# Redesigning a minibinder for the DNA-binding domain of a bacterial methyltransferase

The starting design is a 94-residue helical minibinder lying against the DNA-binding domain of a bacterial methylated-DNA-[protein]-cysteine S-methyltransferase. All structures and outcomes here are computational predictions, so the effects on binding are plausible guesses, not measured results.

Target: MPYDPERHGPRRIVGPDFHARVYAVVVTVPAGQVTTYGDVAAHLGSRQVARHVGFALAALDPGQGTVPWHRVVNSRGQISPRRFDDAPSEQRRRLVDEGVAVAVDGQVERFDSIRHVF

Starting binder: NPLTPEQAREIRAIILSLQEAILEESERQGGRMPPEVDELFQAALDGAHAVADGRFDKRSARLFIAIVEEVESEPVFGPIAREHARRLKAVLAQ

Folding the sequences together gives this model.
């Protein structure tokens, strides 16, 4: 049954299997493109659950290495800054390997043109 | 100064518990999250990925704890931060 915001609401979206549904959406984002926590949340029913999308991606087990969490950036097209070490983030490395240019400050270049449409 | 596999698992679990507790409290607050709490939530996201990637050592843990401790004075979220800082320090003391 398709999601209906009037009947299901934001709390209904974050129900059983929410993490699995996040992963299923994110795996559809091709290499060389990016999406946002808000866009994934909107596709699942409401942008209000964008932080829950972030948590689901953080909770990925190491054995779920096929989910391209690195392709999910914030609403401004920025990757998370690394605040607790000096090494380049794994997210940056994976994006650059896929041909996505990321500025020194974490801004994904050409964000609007490579932003995935669901 | 690497973490043992057990320390890494425990630290990751505590980081995820911190994010979950922040989300639950934010929902009680009508979805609002003070800027310093939002910063901690993002640092926790990054930390969870760094632990999973094997790029989170004891120095990373100490720096992360400092970020958690900055939130301890926040009236609503401070108790969450304080409890999780305590748990993280306990793992490092093993």
């Amino acid at each position: 049954m398709p999601y209906d915001p009037e009947r299901h609401g934001p709390r209904r979206i974050v129900g059983p299997d929410f993490h699995a549904r996040v992963y299923a959406v994110v795996v559809t984002v091709p290499a060389g493109q990016v999406t946002t926590y808000g866009d994934v949340a909107a596709h699942l029913g409401s942008r209000q659950v964008a932080r829950h999308v972030g948590f689901a991606l953080a909770a990925l087990d190491p054995g779920q290495g096929t989910v391209p969490w690195h392709r999910v950036v914030n609403s401004r097209g920025q990757i998370s800054p690394r605040r607790f070490d000096d090494a380049p983030s794994e997210q940056r490395r994976r994006l650059v390997d896929e041909g996505v240019a990321v500025a020194v400050d974490g801004q994904v270049e050409r964000f609007d043109s490579i932003r995935h449409v669901f | 100064n690497p973490l043992t596999p057990e320390q890494a698992r425990e630290i990751r679990a505590i980081i995820l518990s911190l994010q979950e507790a922040i989300l639950e409290e934010s929902e009680r607050q009508g979805g609002r999250m003070p800027p310093e709490v939002d910063e901690l939530f993002q640092a926790a996201l990054d930390g969870a990925h760094a632990v999973a990637d094997g790029r989170f050592d004891k120095r990373s843990a100490r720096l992360f704890i400092a970020i958690v401790e900055e939130v301890e004075s926040e009236p609503v979220f401070g108790p969450i931060a304080r409890e999780h800082a305590r748990r993280l320090k306990a793992v490092l003391a093993q």

The binder's first helix runs along the target helix carrying R51, H52, F55, A58 and A59. Its second reaches target Y37, W69 and R83, and the following loop and third helix meet target F84.

Each round alters the template, the best design so far, and is compared with it. Changed residues are always the binder's, and their contact partners are the target's.

## Round 1

L23 rests against target R51, H52 and F55, and H49 against W69. What does L23Q/H49M do?

The modelled interface deteriorates sharply. M49 still meets W69, while Q23 hydrogen-bonds to H52 but leaves F55. A polar amide may be a poor substitute for leucine beside that aromatic ring.

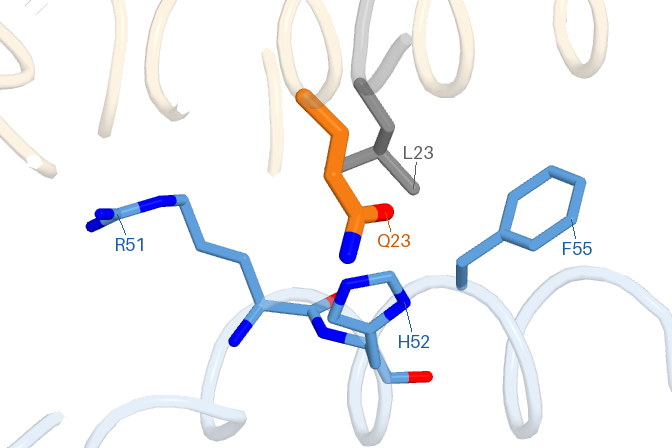
L23Q near target R51, H52 and F55, with the old side chain gray, the new one orange and target residues blue. In every panel, a dashed line is a polar contact in that particular model; the discussion ignores those that don't recur across predictions.

## Round 2

E20 touches target F55, Q42 grazes S80 and R83, L45 covers Y37, G54 and A58, and H49 meets W69. How does E20K/Q42N/L45E/H49R fare?

It is predicted to bind better and becomes the template. K20 and R49 keep the old partners, and N42 grazes only R83. E45 retains the packing and adds a hydrogen bond to Y37, while binder D46 gains a salt bridge to R83 and binder S60 a bond to the F84 backbone. These polar links may explain the gain, though no single change can be credited.

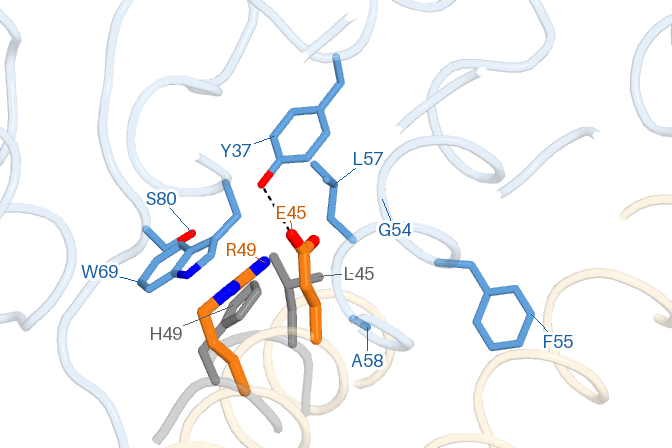
L45E and H49R with target Y37, G54, A58 and W69.

## Round 3

S26 has no steady partner, while E45 bonds to target Y37 and lies over G54 and A58. What follows from S26E/E45R?

The modelled interface improves, and this design is the new template. E26 forms a salt bridge with R51. R45 keeps its predecessor's contacts and also hydrogen-bonds to S80, while binder R49 now bonds to the L60 backbone. The added pairings seem to outweigh placing R45 near the like-charged target R83.

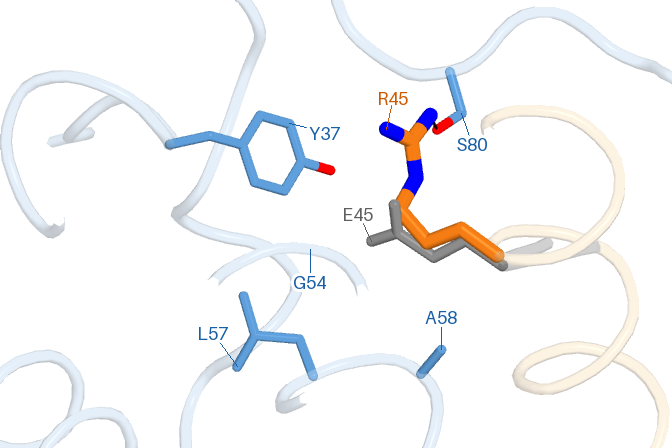
E45R with target Y37, G54, A58 and S80.

## Round 4

R12 bonds to the target backbone at A59 and L60 and pairs with D61. E27 pairs with R11, R45 bonds to Y37 and S80, and G47 grazes F84. What is the effect of R12N/E27Y/R45Y/G47A?

The predicted effect is negative. N12 loses its partners, Y27 touches R11 without a salt bridge, and Y45 keeps Y37 but drops S80. Extra packing by Y45 on L57 and A47 on F84 apparently cannot repay the polar losses.

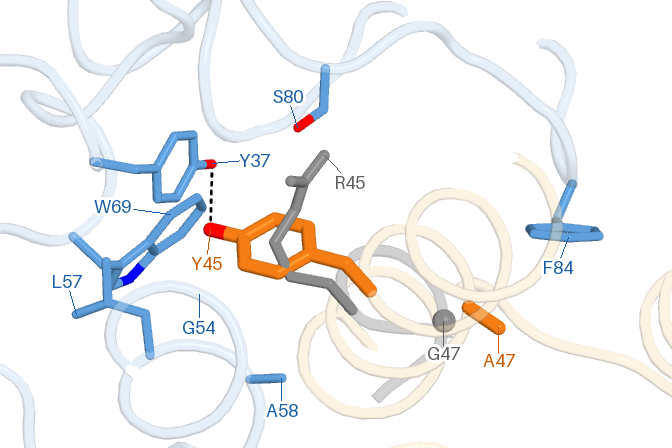
R45Y and G47A with target Y37, L57, S80 and F84.

## Round 5

K20 brushes target F55, and M33 lies against R51. Does K20R/M33L matter?

The prediction is about level, so the template stays. R20 makes fuller contact with F55, and L33 takes over against R51. Both changes preserve side-chain character, which probably explains the tolerance.

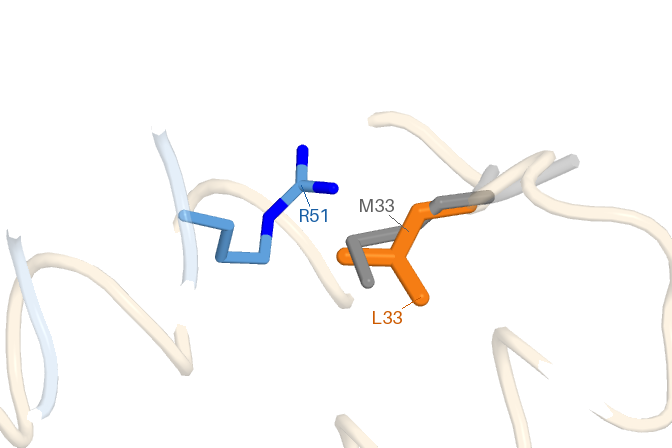
M33L beside target R51.

## Round 6

K20 and N42 graze target F55 and R83, respectively, and L63 touches F84. R49 bonds to the L57 and L60 backbone and rests on W69. Where does K20L/N42H/R49M/L63M land?

It comes out behind in the prediction. L20 settles on F55, but H42 and M63 make only glancing contact. M49 touches A58 and W69 without the backbone bonds, and binder R12 loses its salt bridge to D61. The polar losses may add up.

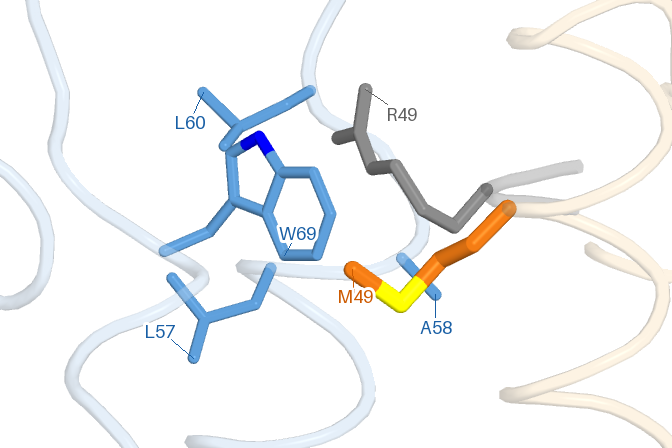
R49M with target L57, A58, L60 and W69.

## Round 7

L16 covers target F55, A58 and A59, and L63 meets F84. How does L16M/L63I compare?

It is roughly equal by the score and is not kept. Flexible, nonpolar M16 covers the same patch. I63 only skims R83 and F84, suggesting that close packing there is dispensable.

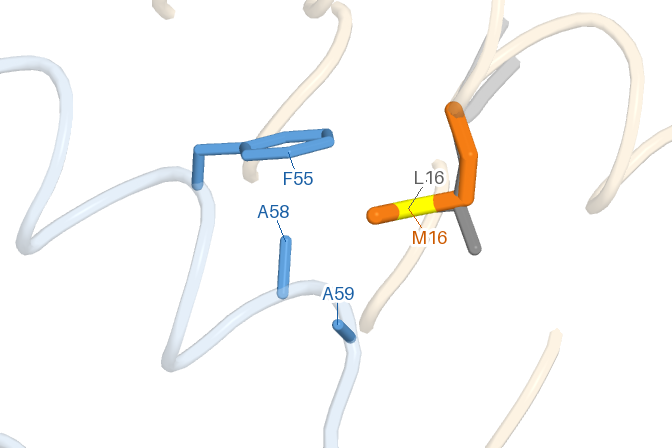
L16M with target F55, A58 and A59.

## Round 8

L23 and F41 both touch target R51 and F55, with L23 also reaching H52. N42 and A43 sit by R83. What comes of L23N/F41H/N42Q/A43Q?

The design is predicted to bind much worse. N23 and H41 retain only R51. Q42 grazes S80, and Q43 bonds to the P81 and R83 backbone, but this seems little compensation for withdrawing nonpolar side chains from F55.

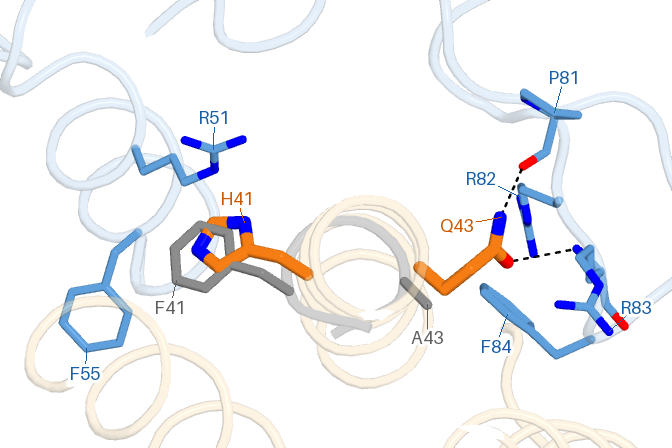
A43Q and F41H with target R51, F55, P81 and R83.

## Round 9

L23 spans target R51, H52 and F55, while R45 bonds to Y37 and S80. What happens with L23A/R45K?

The result is far inferior by the score. A23 no longer reaches F55, and K45 touches Y37 and A58 without hydrogen bonds. Alanine is nonpolar but short, so reach may matter at 23, although the lysine could share the blame.

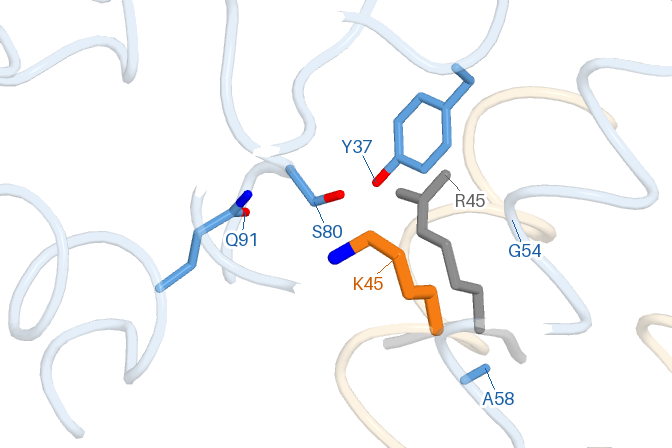
R45K with target Y37, G54, A58 and S80.

## Round 10

E27 pairs with target R11, and R45 bonds to Y37 and S80. G47 grazes F84, and S60 bonds to its backbone. How does E27K/R45K/G47L/S60I turn out?

The modelled interface deteriorates. This time K45 keeps the hydrogen bonds, and L47 and I60 both touch F84. However, I60 lacks serine's hydroxyl, and K27, now matching R11 in charge, loses contact. Those broken links are the likelier cause.

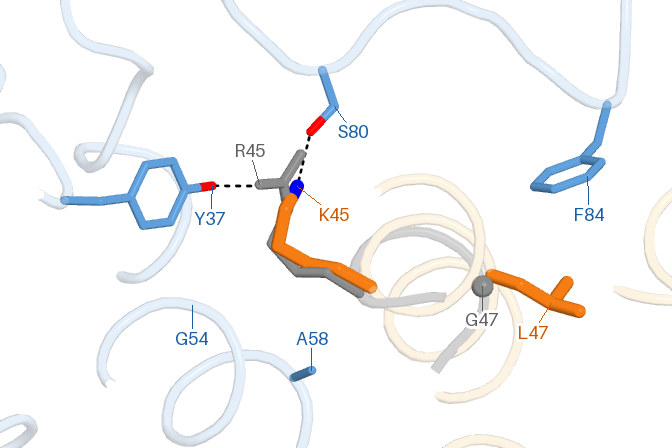
R45K and G47L with target Y37, S80 and F84.

## Round 11

A43 touches target R83, A48 touches A58, and L63 and F64 meet F84. What does A43I/A48Y/L63N/F64Y bring?

The predicted effect is strongly negative. Each position keeps its partner, and N63 even bonds to the F84 backbone, yet binder R12 loses its links to A59, L60 and D61. Bulkier side chains replacing the alanines may push the binder out of place.

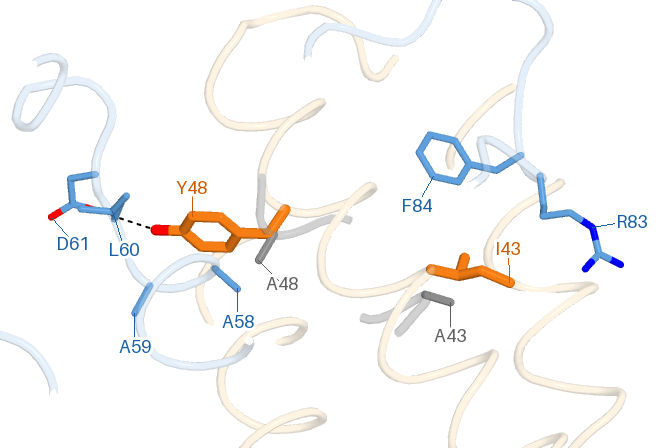
A43I and A48Y with target A58, D61, R83 and F84.

## Round 12

E39 pairs with target R83, A52 skims P62, and F64 touches F84. R55 pairs with D85 and bonds to the P88 backbone. How does E39G/A52G/R55W/F64D perform?

It falls far behind in the prediction. G39 and D64 lose contact, G52 still skims P62, and W55 moves onto F84. Binder R12 loses its backbone bonds and binder L16 leaves F55. Helix-weakening glycines and a charge replacing phenylalanine may disturb the binder's shape.

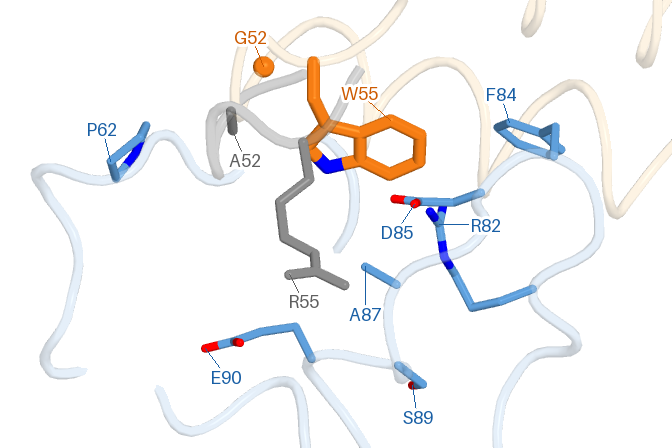
R55W and A52G with target P62, F84 and D85.

## Round 13

M33 meets target R51, and G47 grazes F84. R49 bonds to the L57 and L60 backbone, and R55 engages D85 and P88. What results from M33I/G47A/R49H/R55E?

Predicted binding is about the same, and the template stands. I33 keeps R51, A47 touches F84, and H49 retains only W69. E55 bonds to R83 through its own backbone, and binder D53 pairs with R94. These gains may offset the losses, so neither arginine appears indispensable.

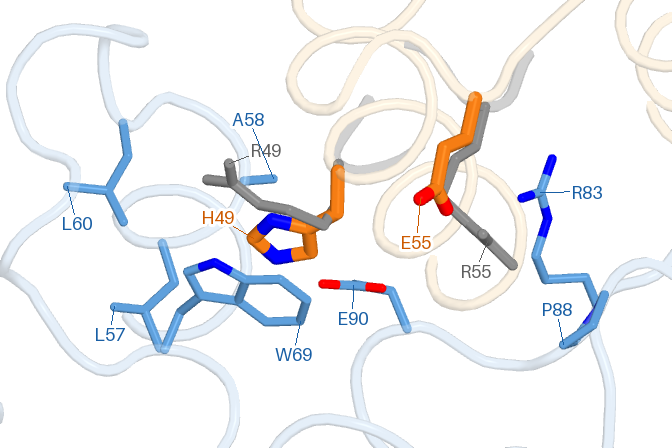
R49H and R55E with target L60, W69, R83 and P88.

## Round 14

L16 and F41 both touch target F55, E27 pairs with R11, and R49 bonds to the L57 and L60 backbone. What about L16M/E27K/F41L/R49Q?

It is predicted to bind far worse. The model cannot place this binder reliably, so there are no contacts to explain the drop. Since L16M was tolerated in round 7, suspicion leans toward the other changes.

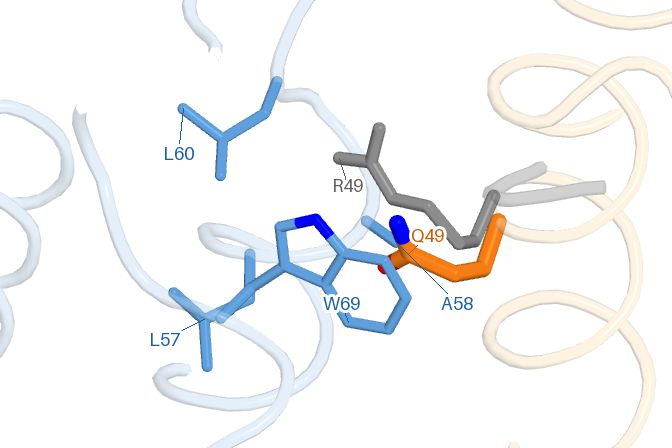
R49Q with target L57, A58, L60 and W69.

## Round 15

L16 lies over target F55, A58 and A59, and E26 pairs with R51. Where does L16Y/E26A lead?

The modelled interface deteriorates greatly. Y16 loses A58, A26 has no partner, and the salt bridges from binder E27 and E39 disappear. The starting design managed without an acid at 26, so a poorly fitting tyrosine ring may contribute.

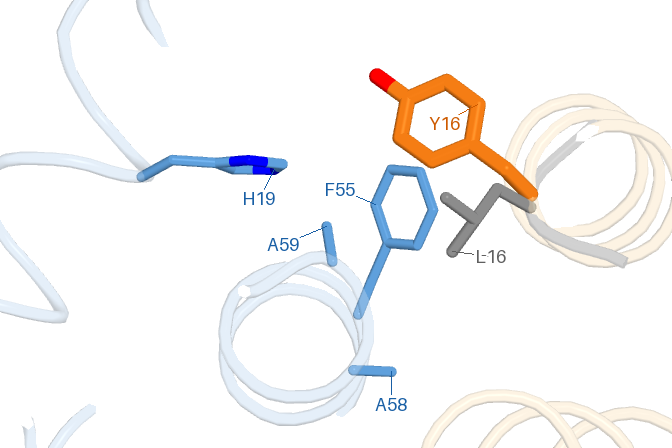
L16Y with target F55, A58 and A59.

## Round 16

F41 rests against target R51 and F55, and S60 bonds to the F84 backbone. How does F41R/S60D compare?

It is much inferior by the score. R41 leaves F55 and brings a positive charge next to R51, which also loses binder M33. D60 touches F84 without the hydrogen bond. Repulsion and lost aromatic packing are plausible causes.

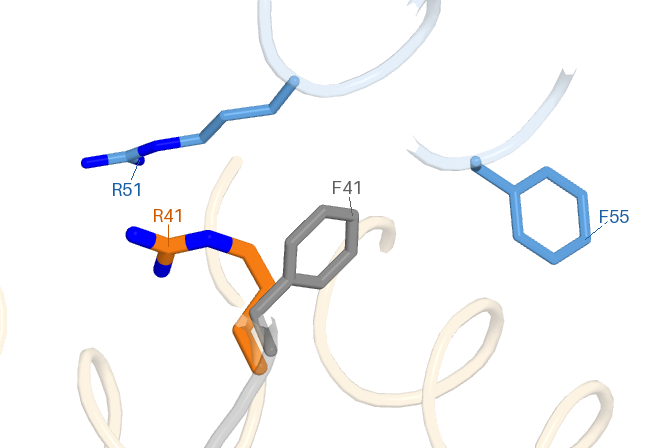
F41R beside target R51 and F55.

## Round 17

Q19 touches target F55, and L63 touches F84. What does Q19N/L63M do?

The modelled interface holds about steady, and the template remains. N19 still reaches F55, while M63 merely brushes R83. Binder E39 loses its salt bridge to R83, so both that link and the packing at 63 look expendable.

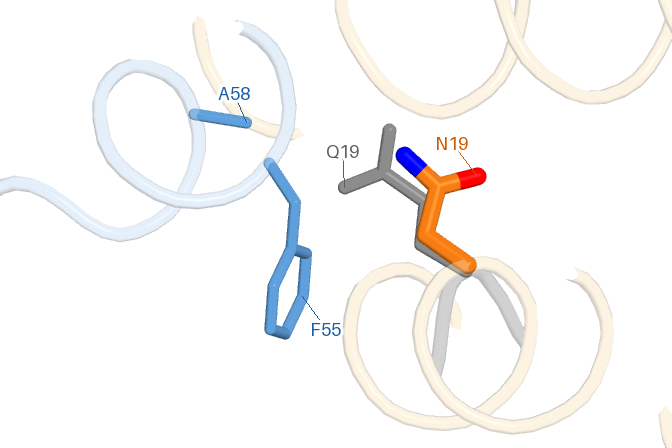
Q19N with target F55 and A58.

## Round 18

Q19, L23 and F41 gather around target F55, and D38 pairs with R51. What is the outcome of Q19H/L23E/D38N/F41V?

The design comes out far behind in the prediction. H19 keeps F55, but E23 only grazes H52, and N38 and V41 lose contact. Binder R45 also leaves Y37. Removing both the packing and a countercharge around R51 probably loosens the whole site.

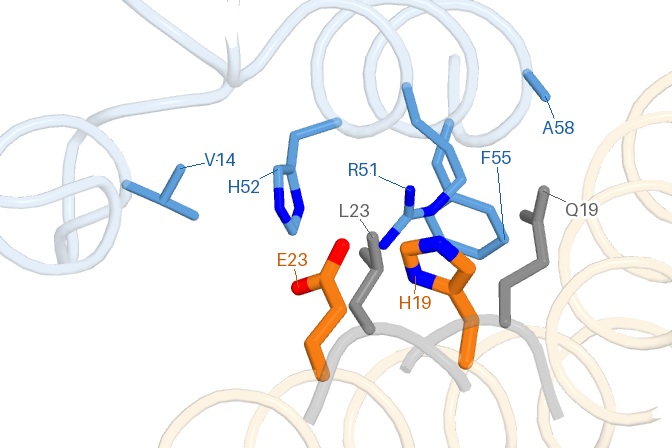
L23E and Q19H with target R51, H52 and F55.

## Round 19

M33 meets target R51, A43 meets R83, R55 engages D85 and P88, and S60 bonds to the F84 backbone. How does M33W/A43E/R55H/S60W fare?

The predicted effect is heavily negative. W33 and W60 keep their partners, but the bond to F84 is gone, and E43 and H55 make only faint contact. Binder E26 stops lying against R51, and binder D46 against R83, perhaps through crowding by the tryptophans.

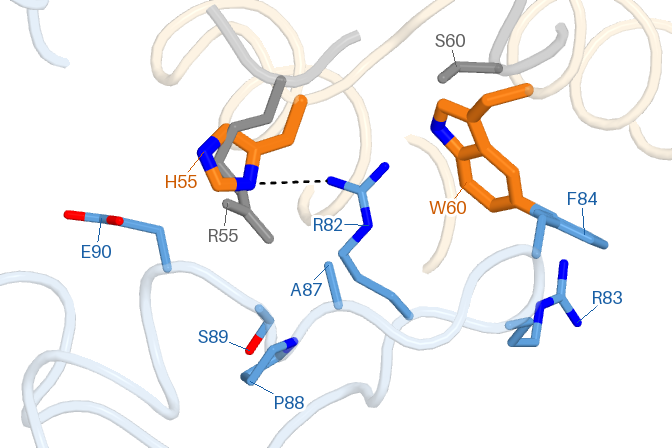
R55H and S60W with target R83, F84, P88 and E90.

## What this target wants

The best design comes from round 3 and carries E20K/S26E/Q42N/L45R/H49R relative to the start. It is predicted to bind far better than the starting design, with a confidently modelled interface.

Final binder: NPLTPEQAREIRAIILSLQKAILEEEERQGGRMPPEVDELFNAARDGARAVADGRFDKRSARLFIAIVEEVESEPVFGPIAREHARRLKAVLAQ

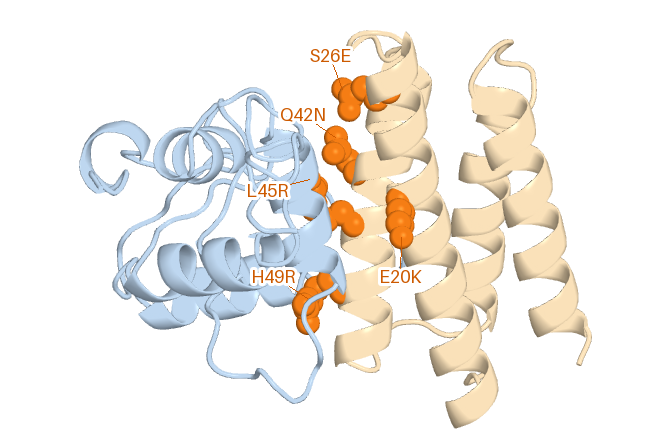
The final complex, with the target pale blue, the binder pale orange and side chains that differ from the start as orange spheres.

Because changes always came in groups, preferences at single positions are inferences. The predictions most clearly favor nonpolar cover for target F55 and neighboring R51: every design that replaced binder L23 or F41 did far worse. Position 16 accepts leucine or methionine, and position 33 a medium-sized nonpolar side chain.

Around this patch, they favor acids at binder 26 and 38 for target R51, and at 27 for target R11. Binder R12 ties down target A59, L60 and D61, and binder R45 links Y37 with S80. Near target F84, they favor serine at binder 60 and phenylalanine at 64. Binder positions 19, 20, 47, 49, 55 and 63 allow some variation.

The predictions argue against polar or smaller side chains at binder 23 and 41, positive charges facing target R11 or R51, and added bulk at binder 43, 48 and 60.